The binder covered a patch of a WYL domain-containing protein from Pseudomonadota where the N-terminal helix lies beside a strand near the C-terminus. The patch had a nonpolar middle, with charged side chains around its rim.

Target sequence: MPTKILLEAIARKNCIEAVYNRSAVKLAPHILYTRHGEIYLDAVTMAREGKPPREVKIGSFKVTGLSEVALAPDGFRTQPVFEPEAERYAGVTLFAIEP

Starting binder, an 84-residue minibinder: MSKKKELKKKFDKYFNKLVDYQADIIDEFAKDREEAAKIIESEKKLGFLEILELMKDPEVRELNKEPVKQFKKGLKNISKAIKA

A model of the two together, with the target as the first chain:
């Protein structure tokens, strides 16, 4: 489980590179939390298969579905689309990005 | 070694300890929530004392105050999640 890399990336505000659903992704990870007994990462996709997204969205990634996770050198700022007070994080947050 | 390089080395060592500790708790939480709770309660005081010892150096304290705050919040959040 890539927990150390995810925590480091959230704390240092570094992107990660990974494979998810057989696609290469570069993510800006914002928060780890639990959902139905599973650990999820909410992150903004910075690139998919090397291409930037059409729009900035926060996505939910099942941590056990992330493979080949590596810290990327790219930094990011906490994205406005991230809503830390959203109901889905209430009481189930494990580790969250600072503003 | 310059003073700045020495301080960066100390910061990275301290930061890596924080990451390792929190990652171990999260990994244990994924397997056994009750055991993770016991680890948090038993190690909370020891982790705090180690942080206080490392924070005696004013320059280390300044460099590490934000990571310490973030990881303390993380431990508090995990404690809440165990009860949820």
């Amino acid at each position: 489980m890539p927990t150390k890399i995810l925590l480091e990336a959230i704390a240092r505000k570094n992107c990660i590179e990974a494979v998810y659903n057989r696609s290469a992704v570069k993510l800006a990870p914002h928060i780890l939390y639990t959902r139905h007994g599973e650990i999820y990462l909410d992150a903004v996709t910075m690139a998919r298969e090397g291409k930037p997204p059409r729009e900035v969205k926060i996505g939910s990634f099942k941590v056990t579905g992330l493979s080949e996770v590596a810290l990327a050198p790219d930094g990011f700022r906490t994205q406005p689309v991230f809503e830390p007070e959203a109901e889905r994080y209430a009481g189930v947050t494990l580790f969250a990005i600072e503003p | 070694m310059s003073k700045k390089k020495e301080l960066k080395k100390k910061f990275d060592k301290y930061f890596n300890k924080l990451v390792d500790y929190q990652a171990d708790i999260i990994d244990e939480f994924a397997k056994d929530r009750e055991e993770a709770a016991k680890i948090i309660e038993s190690e909370k005081k020891l982790g705090f004392l180690e942080i206080l010892e490392l924070m005696k150096d004013p320059e280390v304290r300044e460099l590490n105050k934000e990571p310490v705050k973030q990881f303390k919040k993380g431990l508090k959040n995990i404690s809440k999640a165990i009860k949820a």

The binder's first helix lay along the target's helix, from Thr3 to Arg12, and its fourth ran past the target's Leu94, Phe95 and Glu98. Every structure and every effect on binding described here was a computer prediction, and none was measured. A script chose the substitutions, and each mutant was built on and compared with the incumbent, the best design up to that point.

## Mutant 1: F29M, P67I, K69R

With F29M, P67I and K69R together, predicted affinity rose, and the mutant became the incumbent. In the first helix, Phe29 had rested against the target's Thr34 and Leu94; the more flexible Met29 kept Leu94 and reached Ile39 instead of Thr34. In the fourth, Ile67 grazed the target's Ala11, while position 69 made no lasting contact before or after. Removing a proline may have steadied that helix, but no single substitution could be credited.

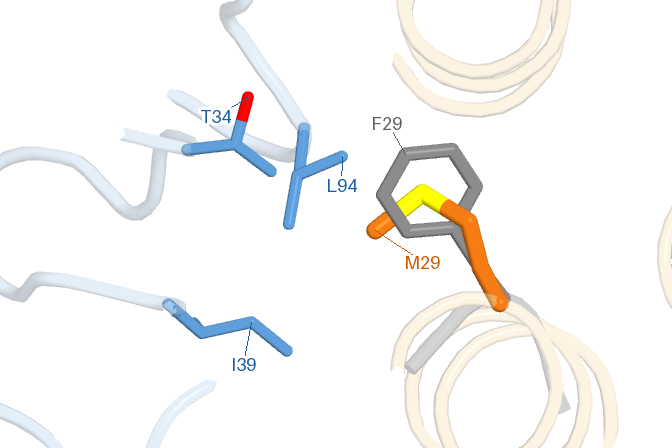
F29M beside the target's Thr34, Ile39 and Leu94, with the old side chain gray, the new one orange and target residues blue. In every panel, a dashed line is a polar contact in that particular model; the discussion ignores those that don't recur across predictions.

## Mutant 2: F15Y, I78L

F15Y and I78L sent predicted affinity down sharply. The binder's Phe15 had lain across Glu8, Ala11 and Arg12 of the target's helix, and tyrosine lost the Ala11 contact. Leu78, in the fourth helix, met the target's Leu94 as isoleucine had. The added hydroxyl may have shifted the ring off its nonpolar seat, though the altered branching at 78 could also have mattered.

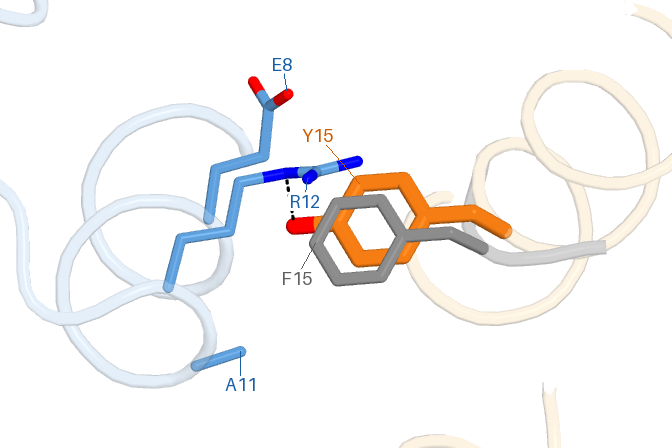
F15Y with the target's Glu8, Ala11 and Arg12.

## Mutant 3: G74S

G74S, in the fourth helix, lowered predicted affinity. Glycine had only brushed the target's Leu94 and Phe95, whereas serine leaned on Phe95 and hydrogen-bonded to the Leu94 backbone. However, the binder's Gln70 and Phe71 both lost the target's Ala11, and Met29 lost Ile39. Even a small side chain here probably nudged the helix away, costing more than the new bond returned.

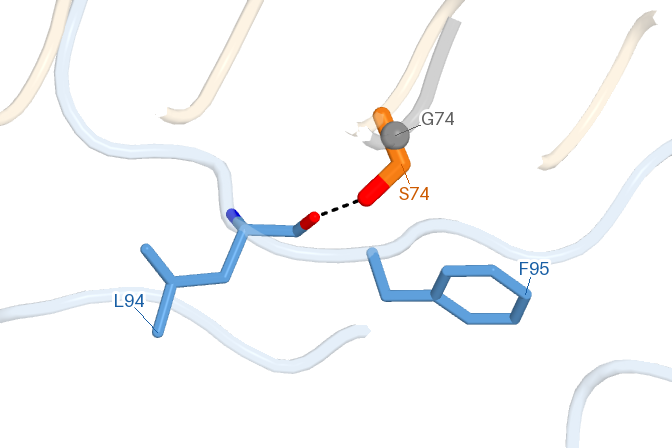
G74S next to the target's Leu94 and Phe95.

## Mutant 4: F15I, I26E, F71M

When F15I, I26E and F71M were combined, predicted affinity fell steeply. The mutant could not be placed reliably on the target, so its contacts were unknown. It had given up both aromatic rings flanking the target's Ala11 and put a charge where Ile26 had nestled among the target's Thr3, Leu7 and Leu94. Burying a carboxylate there would probably be costly by itself.

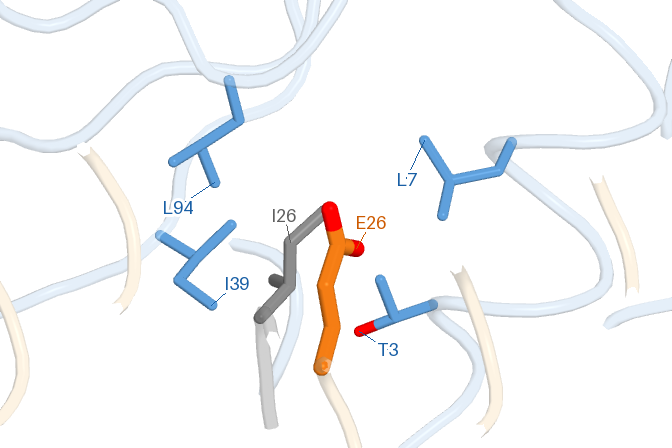
I26E with the target's Thr3, Leu7, Ile39 and Leu94.

## Mutant 5: V19L, I26F

The first-helix pair V19L and I26F produced a large fall in predicted affinity. Leu19 added the target's Leu7 and Glu8 to valine's contact with Lys4, and Phe26 added Leu32 to isoleucine's partners. The longer contact list did not explain the result. One possibility was that the larger side chains overfilled an already snug seam.

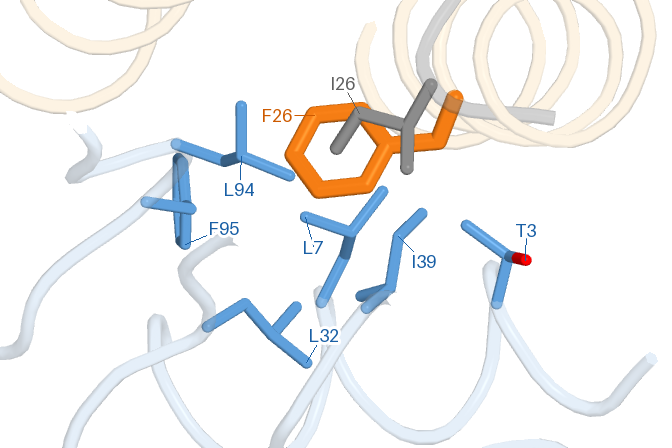
I26F among the target's Thr3, Leu7, Leu32, Ile39, Leu94 and Phe95.

## Mutant 6: Q22L, A30G

Q22L and A30G raised predicted affinity, and both were carried forward. In the first helix, Gln22 had only skimmed the target's Leu7 and Phe95, but leucine settled against Phe95. Gly30 gave up alanine's faint touch on the target's Ile39. A nonpolar side chain beside an aromatic ring was the likelier source of the gain, although neither substitution was tested alone.

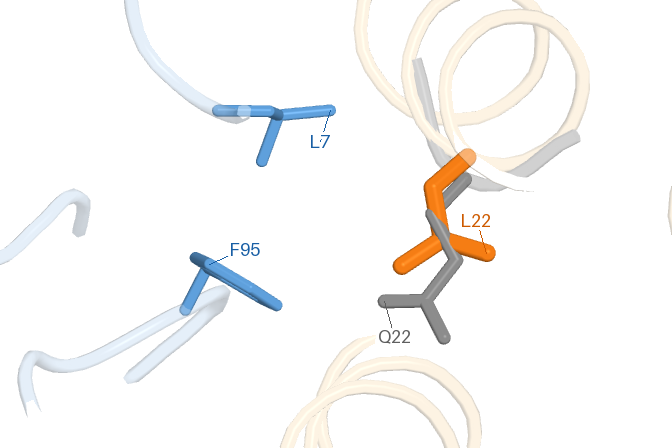
Q22L near the target's Leu7 and Phe95.

## Mutant 7: I26P, M29K

After I26P and M29K, predicted affinity dropped heavily, and no dependable bound arrangement emerged. Both original residues had helped cover the target's Leu94. Proline tends to break a helix, and lysine brought a charge to a nonpolar spot, so either could have been responsible.

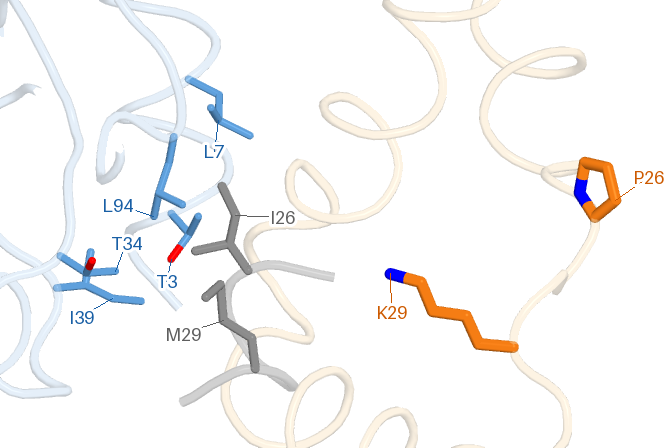
I26P and M29K laid onto the earlier design's pose, with the target's Thr3, Leu7, Thr34, Ile39 and Leu94.

## Mutant 8: Q70E

Q70E alone caused a steep fall in predicted affinity. From the fourth helix, Gln70 had touched the target's Phe95 and Glu98 and hydrogen-bonded to the Ala96 backbone. Glutamate occupied much the same space but lost that bond. It also set a negative charge beside Glu98 and against nonpolar surface, which was probably the larger penalty.

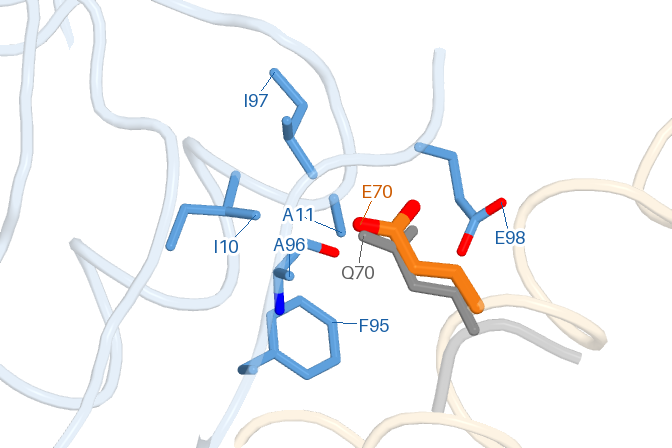
Q70E with the target's Ile10, Ala11, Phe95, Ala96, Ile97 and Glu98.

## Mutant 9: K44R

With K44R, predicted affinity rose, giving a new incumbent. Position 44 lay in the third helix, and neither side chain made lasting contact with the target. Elsewhere, the binder's Arg69 formed a salt bridge with the target's Glu98, Phe15 regained Glu8 and Val19 reached Leu7, while a few other contacts faded. Any benefit was presumably indirect, and its cause was unclear.

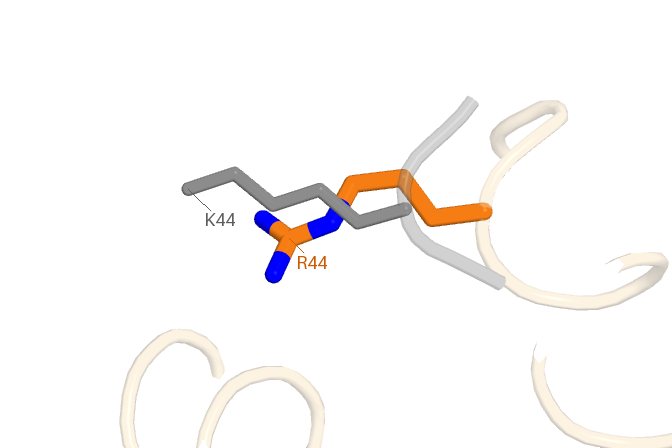
K44R, with no target residue close enough to be drawn.

## Mutant 10: D12N

D12N left predicted affinity essentially level, and the incumbent stayed. The binder's Asp12, in the first helix, had formed a salt bridge with the target's Arg12, and asparagine replaced it with a hydrogen bond. A neutral polar partner seemed sufficient at this edge.

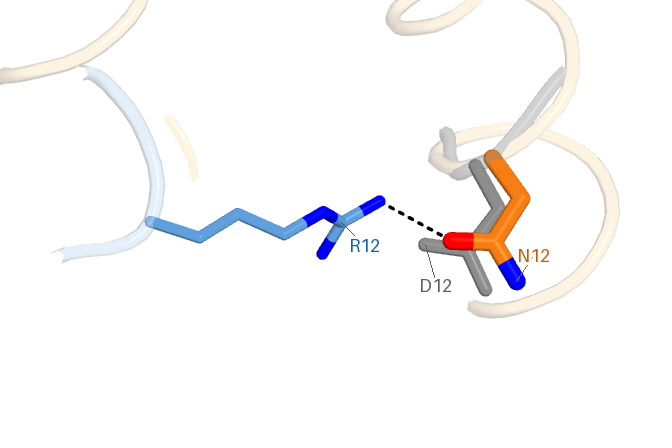
The binder's D12N opposite the target's Arg12.

## Mutant 11: F71N

F71N made predicted affinity plunge. The ring of Phe71, in the fourth helix, had bridged the target's Ala11 and Phe95, and the small, polar asparagine held on to neither. As a lone substitution, it gave direct evidence that covering the junction of the target's helix and strand mattered in the model.

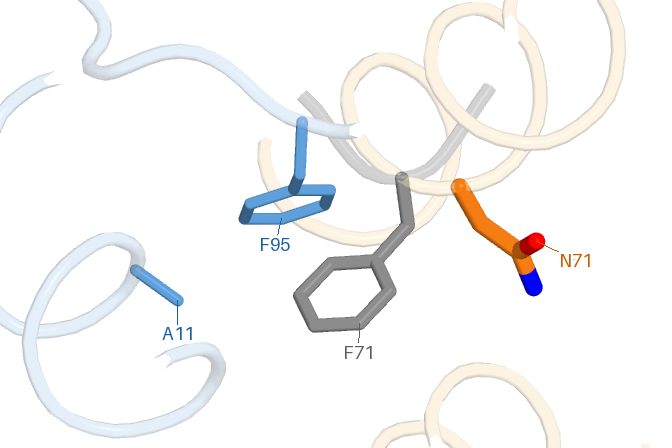
F71N with the target's Ala11 and Phe95.

## Mutant 12: K73I

Under K73I, predicted affinity hardly moved, and the substitution was not kept. Lys73, in the fourth helix, had formed a salt bridge with the target's Glu98, which isoleucine merely grazed. The bridge appeared dispensable, perhaps because the binder's Arg69 also paired with that glutamate.

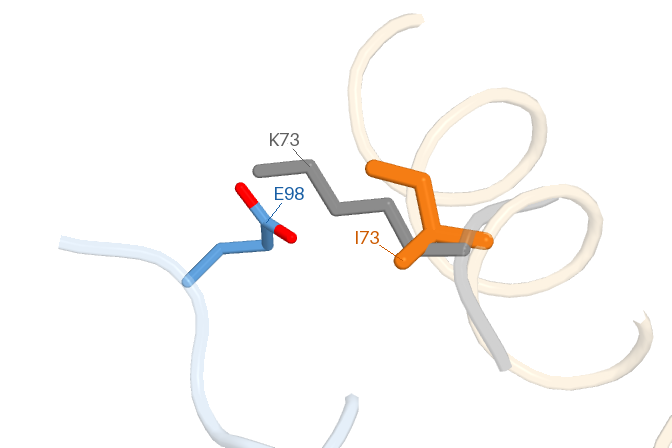
K73I beside the target's Glu98.

## Mutant 13: K80N, A81G

K80N and A81G, near the end of the fourth helix, reduced predicted affinity. Lys80 had brushed the target's Gly91 and Ala81 had rested on Val92, and both contacts disappeared. Far away, the binder's Phe15 lost the target's Glu8 and Ala11, and Asp12 lost its salt bridge. Asparagine and glycine both favor helices less, so a loosened helix end may have shifted the whole binder.

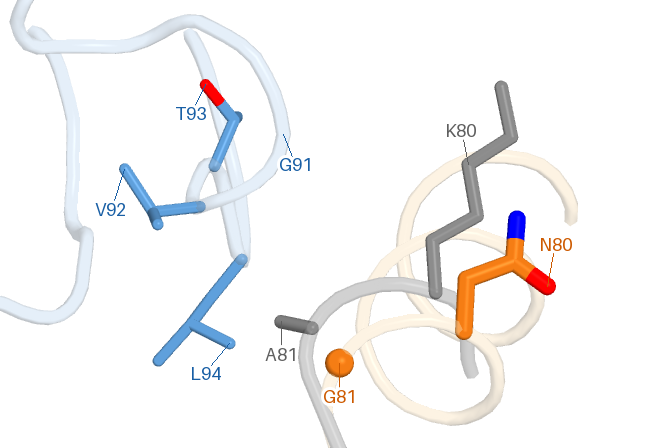
A81G and K80N along the target's Gly91, Val92, Thr93 and Leu94.

## Mutant 14: M29Q, I78V

For M29Q with I78V, predicted affinity fell a long way. Met29 had lain against the target's Thr34 and Leu94, but glutamine left Leu94 and only skimmed Thr34 and Ile39. Val78 still reached Leu94, with a smaller side chain. Together they probably left that leucine less well covered.

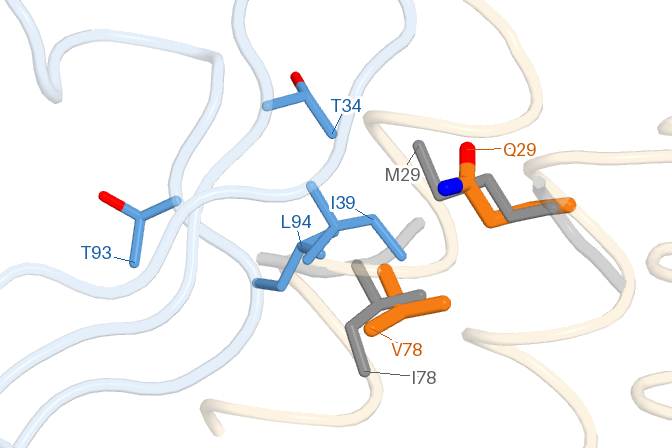
M29Q and I78V around the target's Thr34, Ile39, Thr93 and Leu94.

## Mutant 15: F15D, K73Q, N77L

The combination of F15D, K73Q and N77L cut predicted affinity severely. Asp15 kept just a faint contact with the target's Arg12, abandoning Glu8 and Ala11. Gln73 lost the salt bridge to the target's Glu98, and Leu77 touched Thr93 as asparagine had. The binder's Gln70 also lost its backbone hydrogen bond. Since Lys73 had been replaceable earlier, removal of the Phe15 ring was the leading suspect.

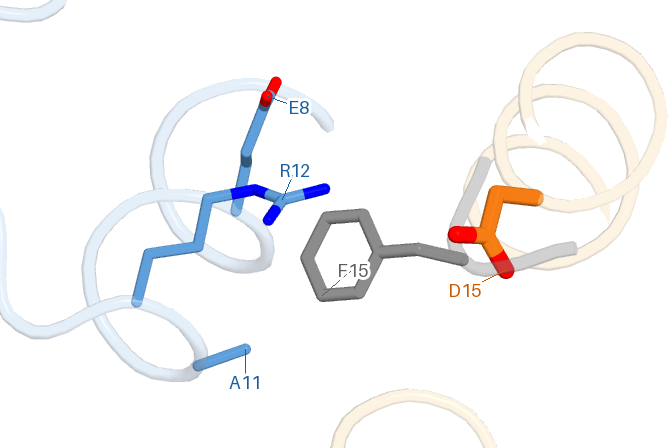
F15D facing the target's Glu8, Ala11 and Arg12.

## Mutant 16: D27E, E66D, Q70M

D27E, E66D and Q70M brought a large decline in predicted affinity. Glu27, in the first helix, preserved the hydrogen bond to the target's Thr3, and Asp66, in the fourth, stayed marginally in touch with Glu98. Met70 kept glutamine's neighbors and added the target's Ile97, but could not bond to the Ala96 backbone. Crowding by methionine was conceivable, though the contacts did not identify a cause.

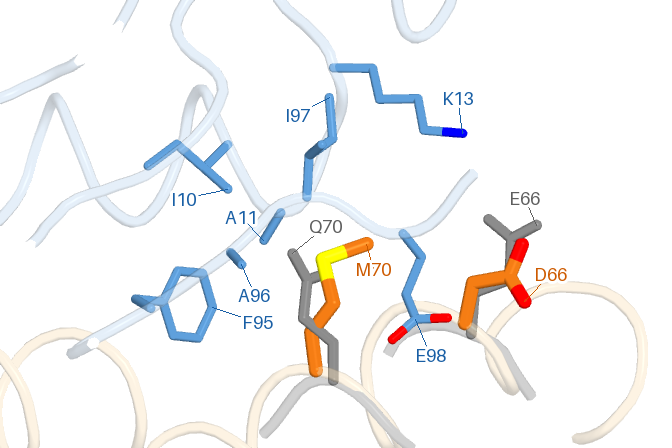
Q70M and E66D with the target's Ile10, Ala11, Lys13, Phe95, Ala96, Ile97 and Glu98.

## Mutant 17: F15T, R69P

With F15T and R69P, predicted affinity again fell sharply. Threonine reached only the target's Arg12, leaving Glu8 and Ala11. Proline removed the salt bridge to the target's Glu98 and may have distorted the fourth helix. New hydrogen bonds from the binder's Asp12 and Asn16 to the target's Arg12 did not compensate.

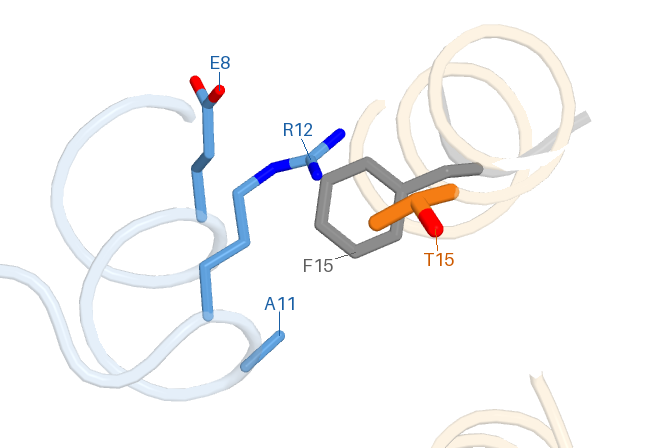
F15T with the target's Glu8, Ala11 and Arg12.

## Mutant 18: E66L, Q70A

E66L and Q70A lifted predicted affinity, and the mutant replaced the incumbent. Glu66 had hovered near the target's Lys13, Glu98 and Pro99; leucine lay against Glu98, removing a like charge from its vicinity. Ala70 retained only the target's Phe95 and gave up the bond to the Ala96 backbone. That bond was therefore not essential, and its loss alone was unlikely to explain the results with Glu70 and Met70. Relief of repulsion or of crowding could have produced the gain, but the two substitutions were not separated.

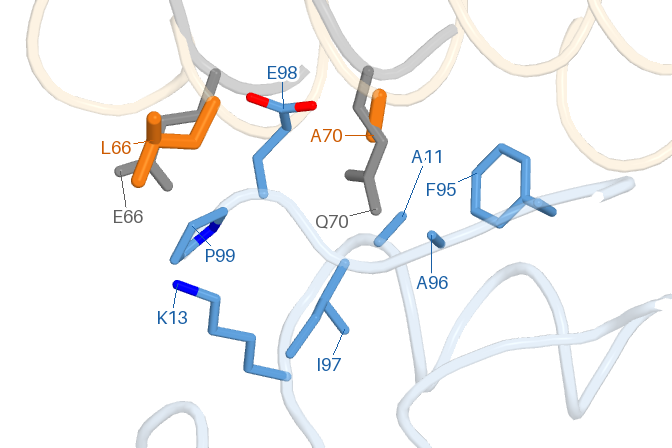
Q70A and E66L with the target's Ala11, Lys13, Phe95, Ala96, Ile97, Glu98 and Pro99.

## The resulting design

Mutant 18 was the best design overall, carrying Q22L, F29M, A30G, K44R, E66L, P67I, K69R and Q70A. Its predicted affinity was far above that of the starting binder, and its interface was modelled with confidence.

Final sequence: MSKKKELKKKFDKYFNKLVDYLADIIDEMGKDREEAAKIIESERKLGFLEILELMKDPEVRELNKLIVRAFKKGLKNISKAIKA

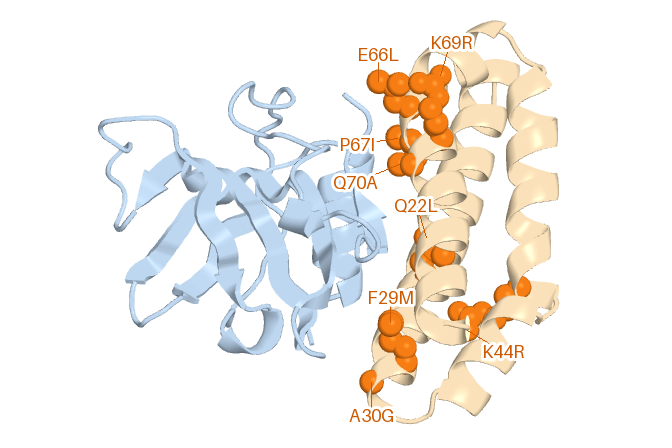
The whole final complex, with the target pale blue, the binder pale orange and side chains that differ from the start shown as orange spheres.

## What the target wanted from a binder

The predictions favored closely fitted nonpolar cover over the target's Leu7, Ala11, Leu94 and Phe95. On the binder, that meant phenylalanine at 15 and 71, isoleucine at 26 and 78, methionine at 29 and leucine at 22. Every mutant that replaced Phe15, Ile26, Phe71 or Ile78 lost much predicted affinity, although only Phe71 was tested alone. Small residues suited the close approach to the target's Phe95, with glycine at binder position 74 and, alongside Leu66, alanine at 70.

At the rim, the best design paired its Asp12 with the target's Arg12, Asp20 with Lys4, Asp27 with Thr3, and both Arg69 and Lys73 with Glu98. The salt bridges from Asp12 and Lys73 could each be given up with little predicted effect.

The predictions argued against negative charge near the target's Glu98, polar or charged residues on the nonpolar patch, extra bulk at binder positions 19 and 26 together, and probably proline within the contacting helices. An added contact or hydrogen bond was no guarantee of higher predicted affinity.